# Minibinder design against a Limisphaerales VRR-NUC domain protein

The target is a VRR-NUC domain-containing protein from a Limisphaerales bacterium, and the sequence used here may be a single domain of it.

Target sequence: MPRFSQADYIAYLARRKASEHVQGKADDDEAGIHEAIISECRRLGLYYVHNRMDKPSTATVGAPDFIIALPHGKTLWIEAKSRQGKLRTEQAAAAVWLAKLGHNFRIVRSMAEAIRCINDAIETAETENGDEKHSGKQQGVL

The site centers on a target helix that exposes T89, E90, A92, A93, V96, W97, A99 and K100. Beside it lie a strand carrying F105, R106 and I107, and the loop residues L87 and R109.

Starting binder: QNPYKIDIDEGKEIIEELEKRSKDKKLMSKLKKVFKKLKKNPNSKKLNKKVLGLMVEVIEEIQQ

Folding the sequences together gives this model.
Amino acid sequence: MPRFSQADYIAYLARRKASEHVQGKADDDEAGIHEAIISECRRLGLYYVHNRMDKPSTATVGAPDFIIALPHGKTLWIEAKSRQGKLRTEQAAAAVWLAKLGHNFRIVRSMAEAIRCINDAIETAETENGDEKHSGKQQGVL
Amino acid sequence: QNPYKIDIDEGKEIIEELEKRSKDKKLMSKLKKVFKKLKKNPNSKKLNKKVLGLMVEVIEEIQQ
Repeated sequence: MPRFSQADYIAYLARRKASEHVQGKADDDEAGIHEAIISECRRLGLYYVHNRMDKPSTATVGAPDFIIALPHGKTLWIEAKSRQGKLRTEQAAAAVWLAKLGHNFRIVRSMAEAIRCINDAIETAETENGDEKHSGKQQGVL
Repeated sequence: QNPYKIDIDEGKEIIEELEKRSKDKKLMSKLKKVFKKLKKNPNSKKLNKKVLGLMVEVIEEIQQ
């Protein structure tokens, strides 16, 4: 059987997304993506911080929309954007800083992507915890 | 002043790390080209914003 390439997978996802658009299905807006993140965190029993940009705040300018506590002391940072949304300059600076410091930062552009992102990050945290056990290191679990 | 001014040495380090992970040679080439312009005019708000935006595009590409 021919190998399934990354390009084939990307093309499949693009065709699926275009089909949904042609059928009159609207792209998710940021508010809907935020609600999906909150709902999934609550479903999974995850502590999270939601940075609301519609209120006066002491949060650092450009901070991601969500900071999510994952198992094993890991952290996921999420910025939610509509399909065509762009990060403001301060958000871009925060994203680059987080990436430089090696933090798990993700941009999500749909409800489905947000849910997948959270679950994938948990799986990654589980895998990293197992690897640390084999290397003789321990995560701080009470 | 420009609160989002990229430190040139840090910017170079970030680009090196992004290049290790990116599979999009065209996007990386564009980023490197604009970063070269930024080095010649490091206080330009326009060039700083453009480099930051391109870095985020690469970060997002890596995450896919």

This 64-residue minibinder meets the site with its N-terminal loop, helix 1 and helix 3. All structures and outcomes here are computed, not measured in an assay. Each mutant is made from and compared with the template, the best design up to that point. Changes always refer to the binder.

## The N-terminal loop and helix 1

D7P replaces a loop aspartate that has no steady contact with the target. The mutant outperforms the starting design in silico by a wide margin and becomes the template. P7 lies against target W97, and binder Y4 gains a contact with target A93. A nonpolar residue probably suits the neighborhood of the tryptophan better than a carboxylate does.

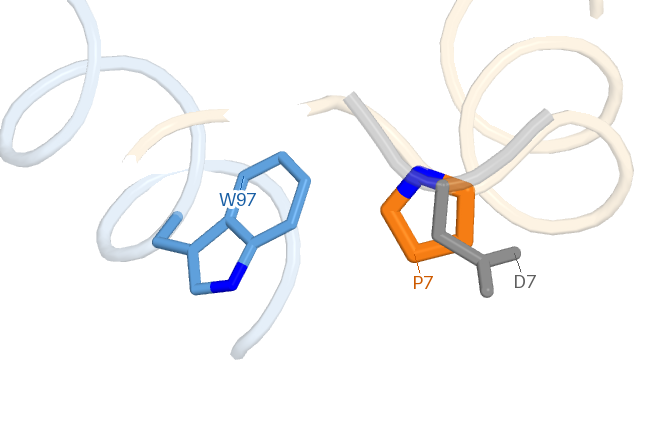
D7P beside target W97, with the old side chain in gray, the new one in orange and target residues in blue. Dashes in these pictures mark polar contacts in a single prediction; the text counts only contacts that most of the models share.

K5Q+E10M+N41D changes two residues with no lasting target contact, K5 and N41, along with E10, which forms a salt bridge with target K100. The combination is predicted to be helpful and is carried forward. M10 rests on target W97 and K100, Q5 grazes W97, and D41 makes no contact. Binder E13 takes over the salt bridge, I6 reaches W97, and Y4 hydrogen bonds to the backbone of target V61, while I59 loses target V96. Methionine plausibly adds nonpolar cover while the charge pairing survives, but no single change can be credited.

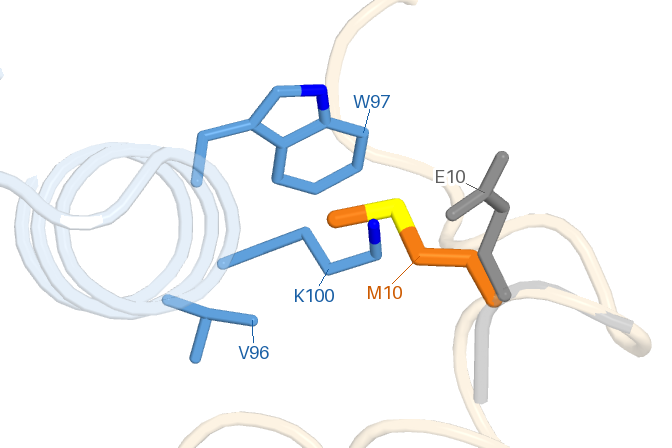
E10M with target V96, W97 and K100.

## The faces of helices 1 and 3 and the residues around them

M10I+M55V+Q63N alters three interface residues. M10 covers target W97 and K100, M55 touches V96, and Q63 leans on R106 while hydrogen bonding to the backbone of F105. The mutant is predicted to be very harmful, and no reliable binding mode emerges. Each new side chain has less reach than the old one, so any of them might fall short of its partner.

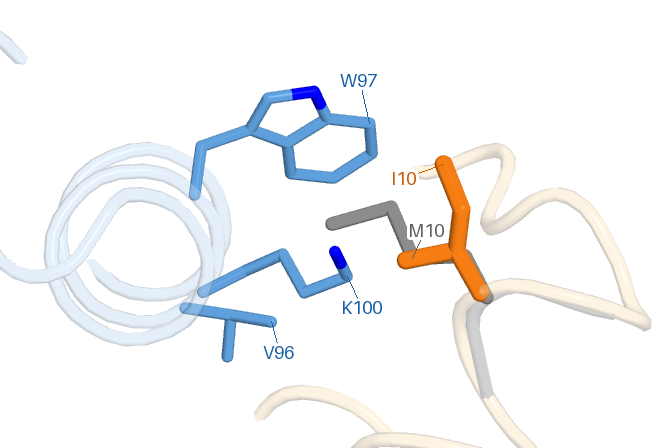
M10I laid onto the template's pose, with target V96, W97 and K100.

L18M changes a helix 1 leucine that does not steadily touch the target. It outperforms the template in silico and replaces it. M18 makes no steady contact either, but binder I59 regains target V96. The effect may be indirect, through a small adjustment in how the binder's helices sit together.

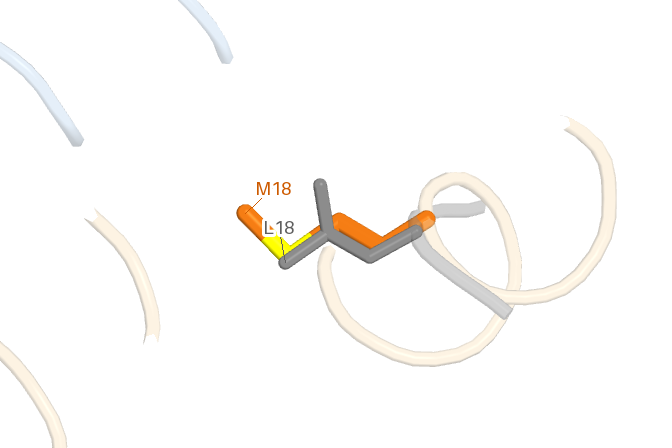
L18M, with no target residue near enough to draw.

K25P+I62L changes one residue in helix 2 and one in helix 3, neither in regular contact with the target. The pair is predicted to destabilize the complex and is dropped. The new residues also stay clear of the target, yet binder I6 and P7 both lose target W97. Proline can disturb a helix, but the contacts do not explain this distant loss or show which change causes it.

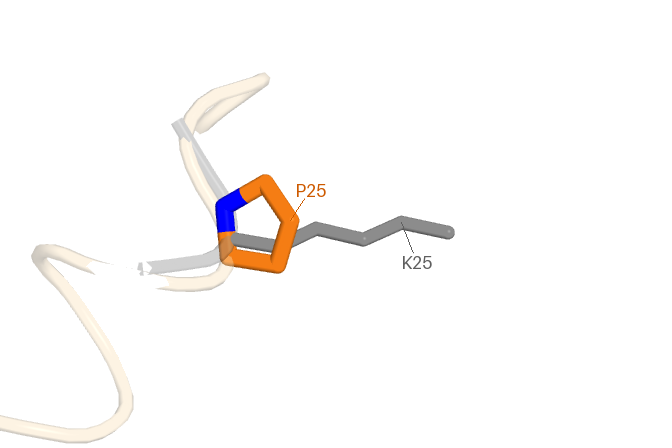
K25P, with no target residue close enough to appear.

Q63E puts a carboxylate in place of the amide that hydrogen bonds to the target F105 backbone and lies against R106. The change is predicted to be severely harmful, leaving the binder without a dependable placement. Glutamate has nearly the same shape as glutamine but cannot donate a hydrogen bond. The likely need here is a donor for the backbone carbonyl, and a negative charge near R106 seems to be no substitute.

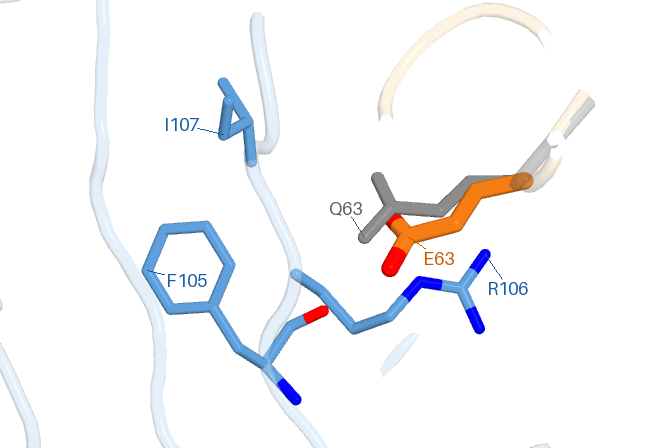
Q63E overlaid on the template's pose, with target F105, R106 and I107.

## The loop and helices around W97 and K100

P7V exchanges the proline that sits against target W97. It is predicted to be harmless, with no clear gain, so P7 stays. V7 has no steady contact, and the loop rearranges: binder P3 and Y4 meet target T89, I6 reaches V96, and Y4 leaves E90 and A93. The proline's contact therefore looks dispensable, and much of the earlier gain from D7P may come from removing the aspartate.

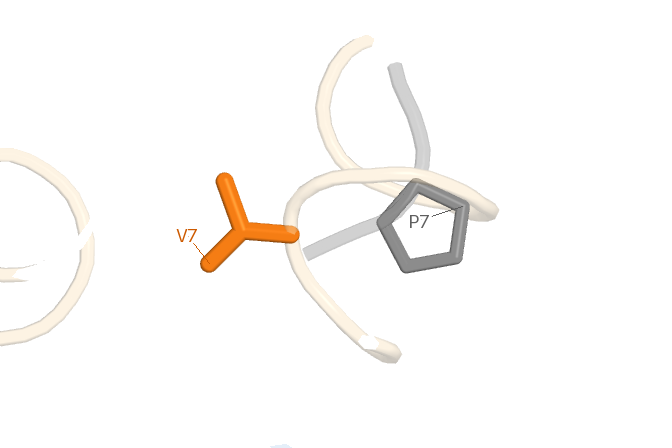
P7V with the template laid onto the mutant's pose and no target residue in drawing range.

Q5D+E13L changes Q5, which only brushes target W97, and E13, the salt bridge partner of target K100. This mutant badly underperforms in silico. The binder adopts a different pose, with D5 out of contact and L13 lightly touching target L87, I107 and R109. Losing the pairing with K100 may free the binder to move, though the new loop aspartate could also contribute.

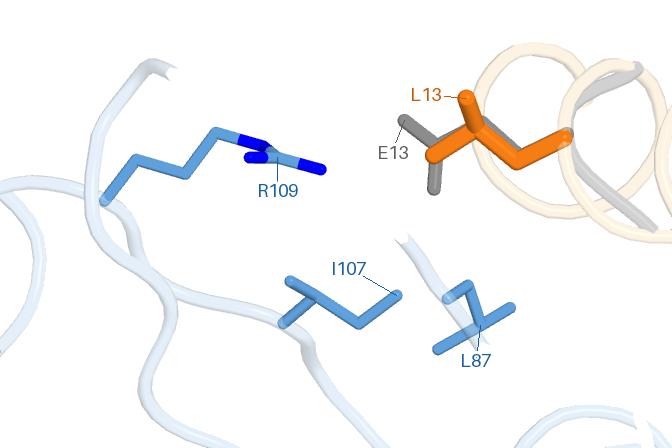
E13L with target L87, I107 and R109, the template laid onto the mutant's pose.

M10I+L52G+E60H changes the methionine on target W97 and K100, the leucine on A93 and V96, and the glutamate that touches I107 and pairs with R109. The set is predicted to destabilize the complex greatly, and the binder finds no convincing position. Glycine removes a nonpolar side chain and tends to weaken a helix, while histidine gives up the negative charge. Isoleucine at position 10 is again mixed with other changes, so its own effect remains unknown.

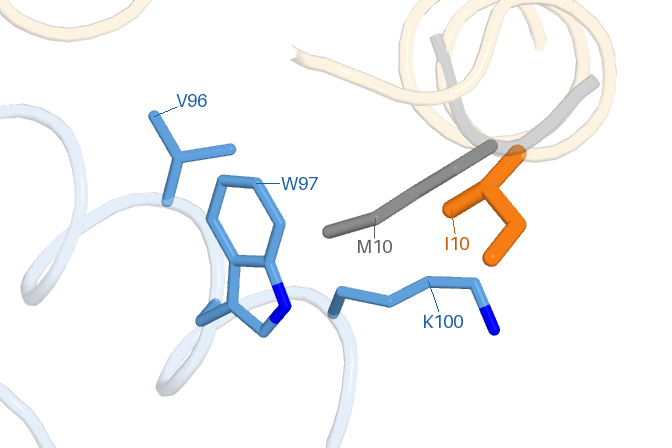
M10I set onto the template's pose, beside target V96, W97 and K100.

E13N+L52M replaces the glutamate paired with target K100 and the leucine covering target A93 and V96. In silico it falls far below the template, with no trustworthy pose. Asparagine is short and neutral, so it cannot keep the salt bridge, and methionine may fit the shallow patch less snugly than leucine. Both mutants lacking E13 fare poorly, although each carries a second change.

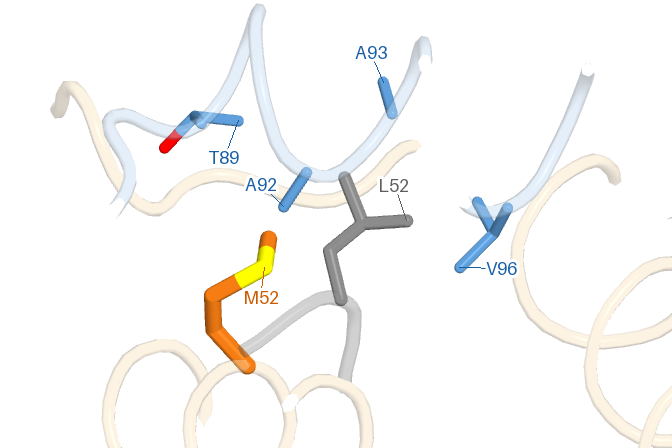
L52M with target T89, A92, A93 and V96.

M10R puts arginine where methionine lies across target W97 and K100. On its own, this change is predicted to be very harmful. The binder docks differently, and R10 forms a salt bridge with target E90. A positive charge is probably unwelcome next to K100, and the new salt bridge evidently does not make up for the original interface.

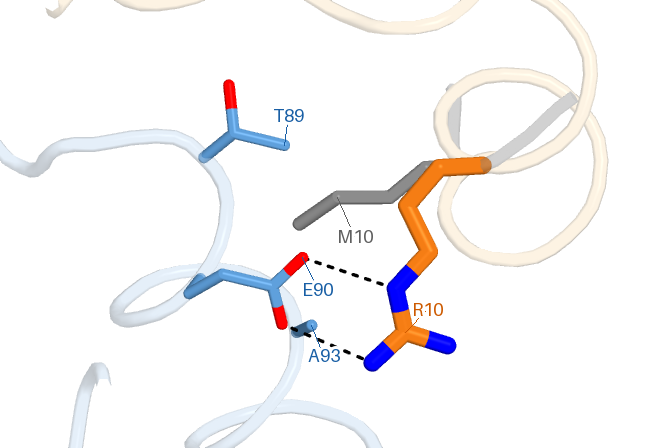
M10R with target T89, E90 and A93, the template superposed on the mutant's pose.

## Y4 and helix 3, from T89 to R109

Y4F+V56F+E60Q changes Y4 on target E90 and A93, V56 on L87 and A92, and E60 on I107 and R109. The mutant underperforms heavily in silico, and its position on the target is uncertain. F4 lacks the tyrosine hydroxyl, F56 may be too bulky for the valine's space, and Q60 has no charge to offer R109. Their separate shares cannot be told apart.

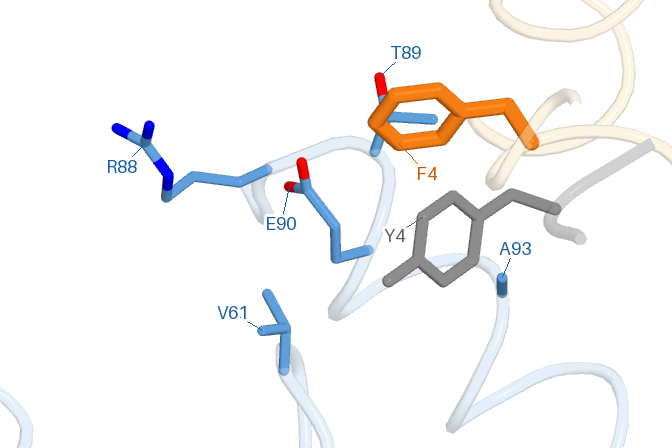
Y4F placed on the template's pose, with target V61, R88, T89, E90 and A93.

K49Y swaps the helix 3 lysine that rests against target T89. The change is predicted to be harmless but brings no real improvement, and the template is unchanged. Y49 touches the same threonine. Since a long cation and an aromatic ring serve about equally well, this contact seems to demand little of the side chain.

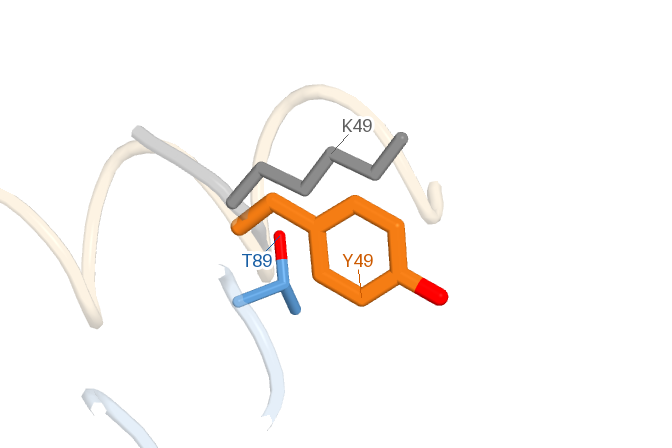
K49Y beside target T89.

Y4L+E60N shortens the tyrosine lying on target E90 and A93 and the glutamate bridging to target R109. Together they are predicted to be highly harmful. The binder takes another pose, in which L4 meets target G102 and N60 has no steady partner. These residues hold opposite ends of the interface, so weakening both plausibly lets the binder turn.

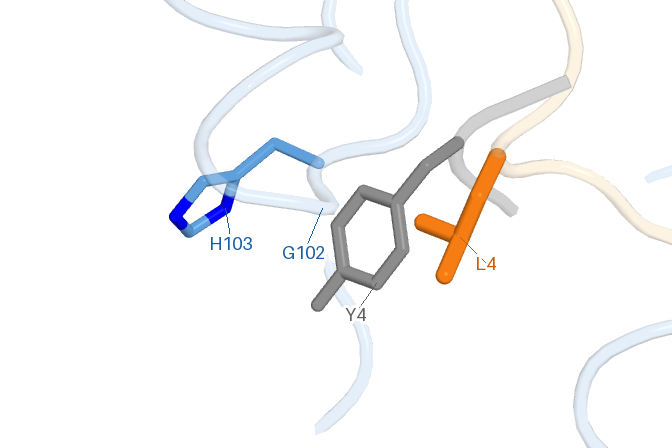
Y4L with target G102 and H103, the template laid onto the mutant's pose.

E17A+K49E changes a helix 1 glutamate without steady target contact and the lysine on target T89. The pair is predicted to stabilize the complex and becomes the template. E49 keeps the T89 contact, and A17 just reaches L142 at the target's C-terminus. Alanine favors helices and may leave room for that tail, while E49 might improve the local charge balance. Neither change is tested alone.

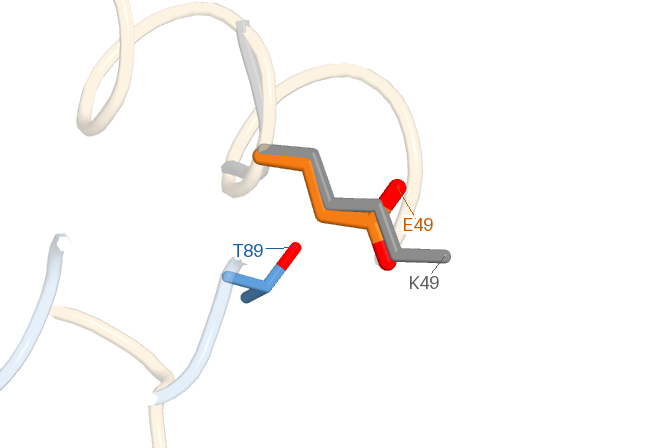
K49E beside target T89.

E60R+Q63N alters the salt bridge to target R109 and the hydrogen bond to the target F105 backbone. The mutant is far behind the template in silico. The pose shifts, neither new residue holds a contact, and binder E13 also loses target K100. Arginine probably repels R109, and asparagine may be too short to reach the strand.

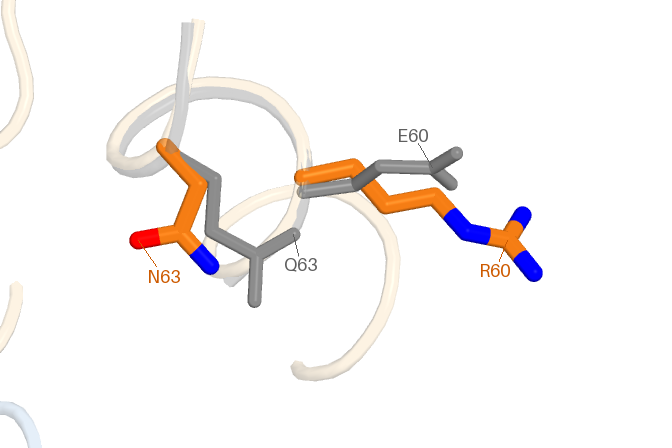
E60R+Q63N with the template laid onto the mutant's pose and no target residue near enough to draw.

E60K reverses the charge of the glutamate that lies against target I107 and pairs with R109. It is predicted to destabilize the complex strongly. K60 sits close to R109, so an attraction likely becomes a repulsion. This single change shows that position 60 matters in its own right, and it fits the poor results of the combinations that place histidine, glutamine, asparagine or arginine there.

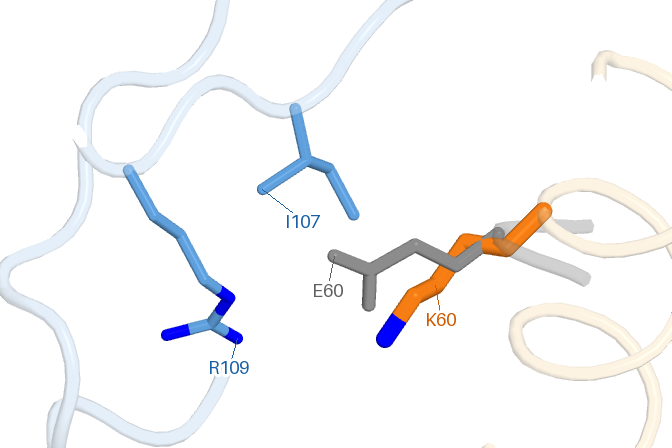
E60K with target I107 and R109.

## W97, T89 and the target's tail

I6M+M18R+E49Q changes I6 on target W97, M18, which now grazes target L142, and E49 on target T89. The combination is predicted to be very harmful and yields no well-defined complex. Position 49 accepts varied side chains, so suspicion falls more on the other two. R18 may bring charge into a nonpolar spot, and M6 may fit the tryptophan less well.

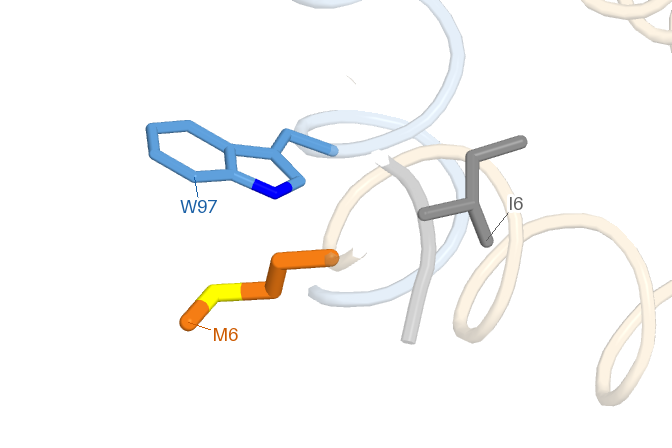
I6M beside target W97.

## The resulting interface

The best design is the E17A+K49E mutant, which carries K5Q+D7P+E10M+E17A+L18M+N41D+K49E relative to the start. It far outperforms the starting binder in silico, and its interface is predicted with confidence. That interface also includes a hydrogen bond from binder R21 to the backbone of target V141.

Final binder: QNPYQIPIDMGKEIIEAMEKRSKDKKLMSKLKKVFKKLKKDPNSKKLNEKVLGLMVEVIEEIQQ

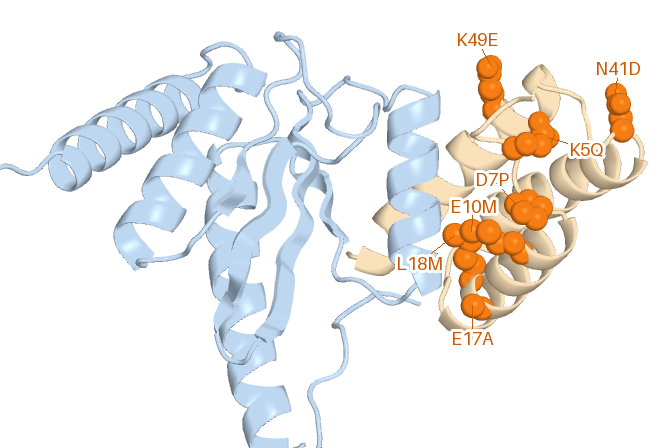
The whole final complex, with the target in pale blue, the binder in pale orange and side chains that differ from the start as orange spheres.

## What the target favors

The predictions favor nonpolar cover along the target helix. Binder I6, P7 and M10 gather around target W97, with Y4 on E90 and A93 and I14 against K100. Binder L52, M55, V56 and I59 cover the patch formed by target L87, A92, A93, V96 and A99. Changes to these helix 3 residues appear only in combinations, so their exact size requirements remain uncertain.

Around this patch, the predictions favor three polar anchors: a glutamate at binder position 60 for target R109, a glutamine at 63 for the target F105 backbone, and a glutamate at 13 for target K100. Single changes support the first two, while the third rests on combined changes.

There is latitude at binder position 7, where proline and valine perform alike, and at 49, where lysine, tyrosine and glutamate all reach target T89. The predictions most clearly disfavor aspartate at 7, positive charge at 10 or 60, and a carboxylate in place of the amide at 63.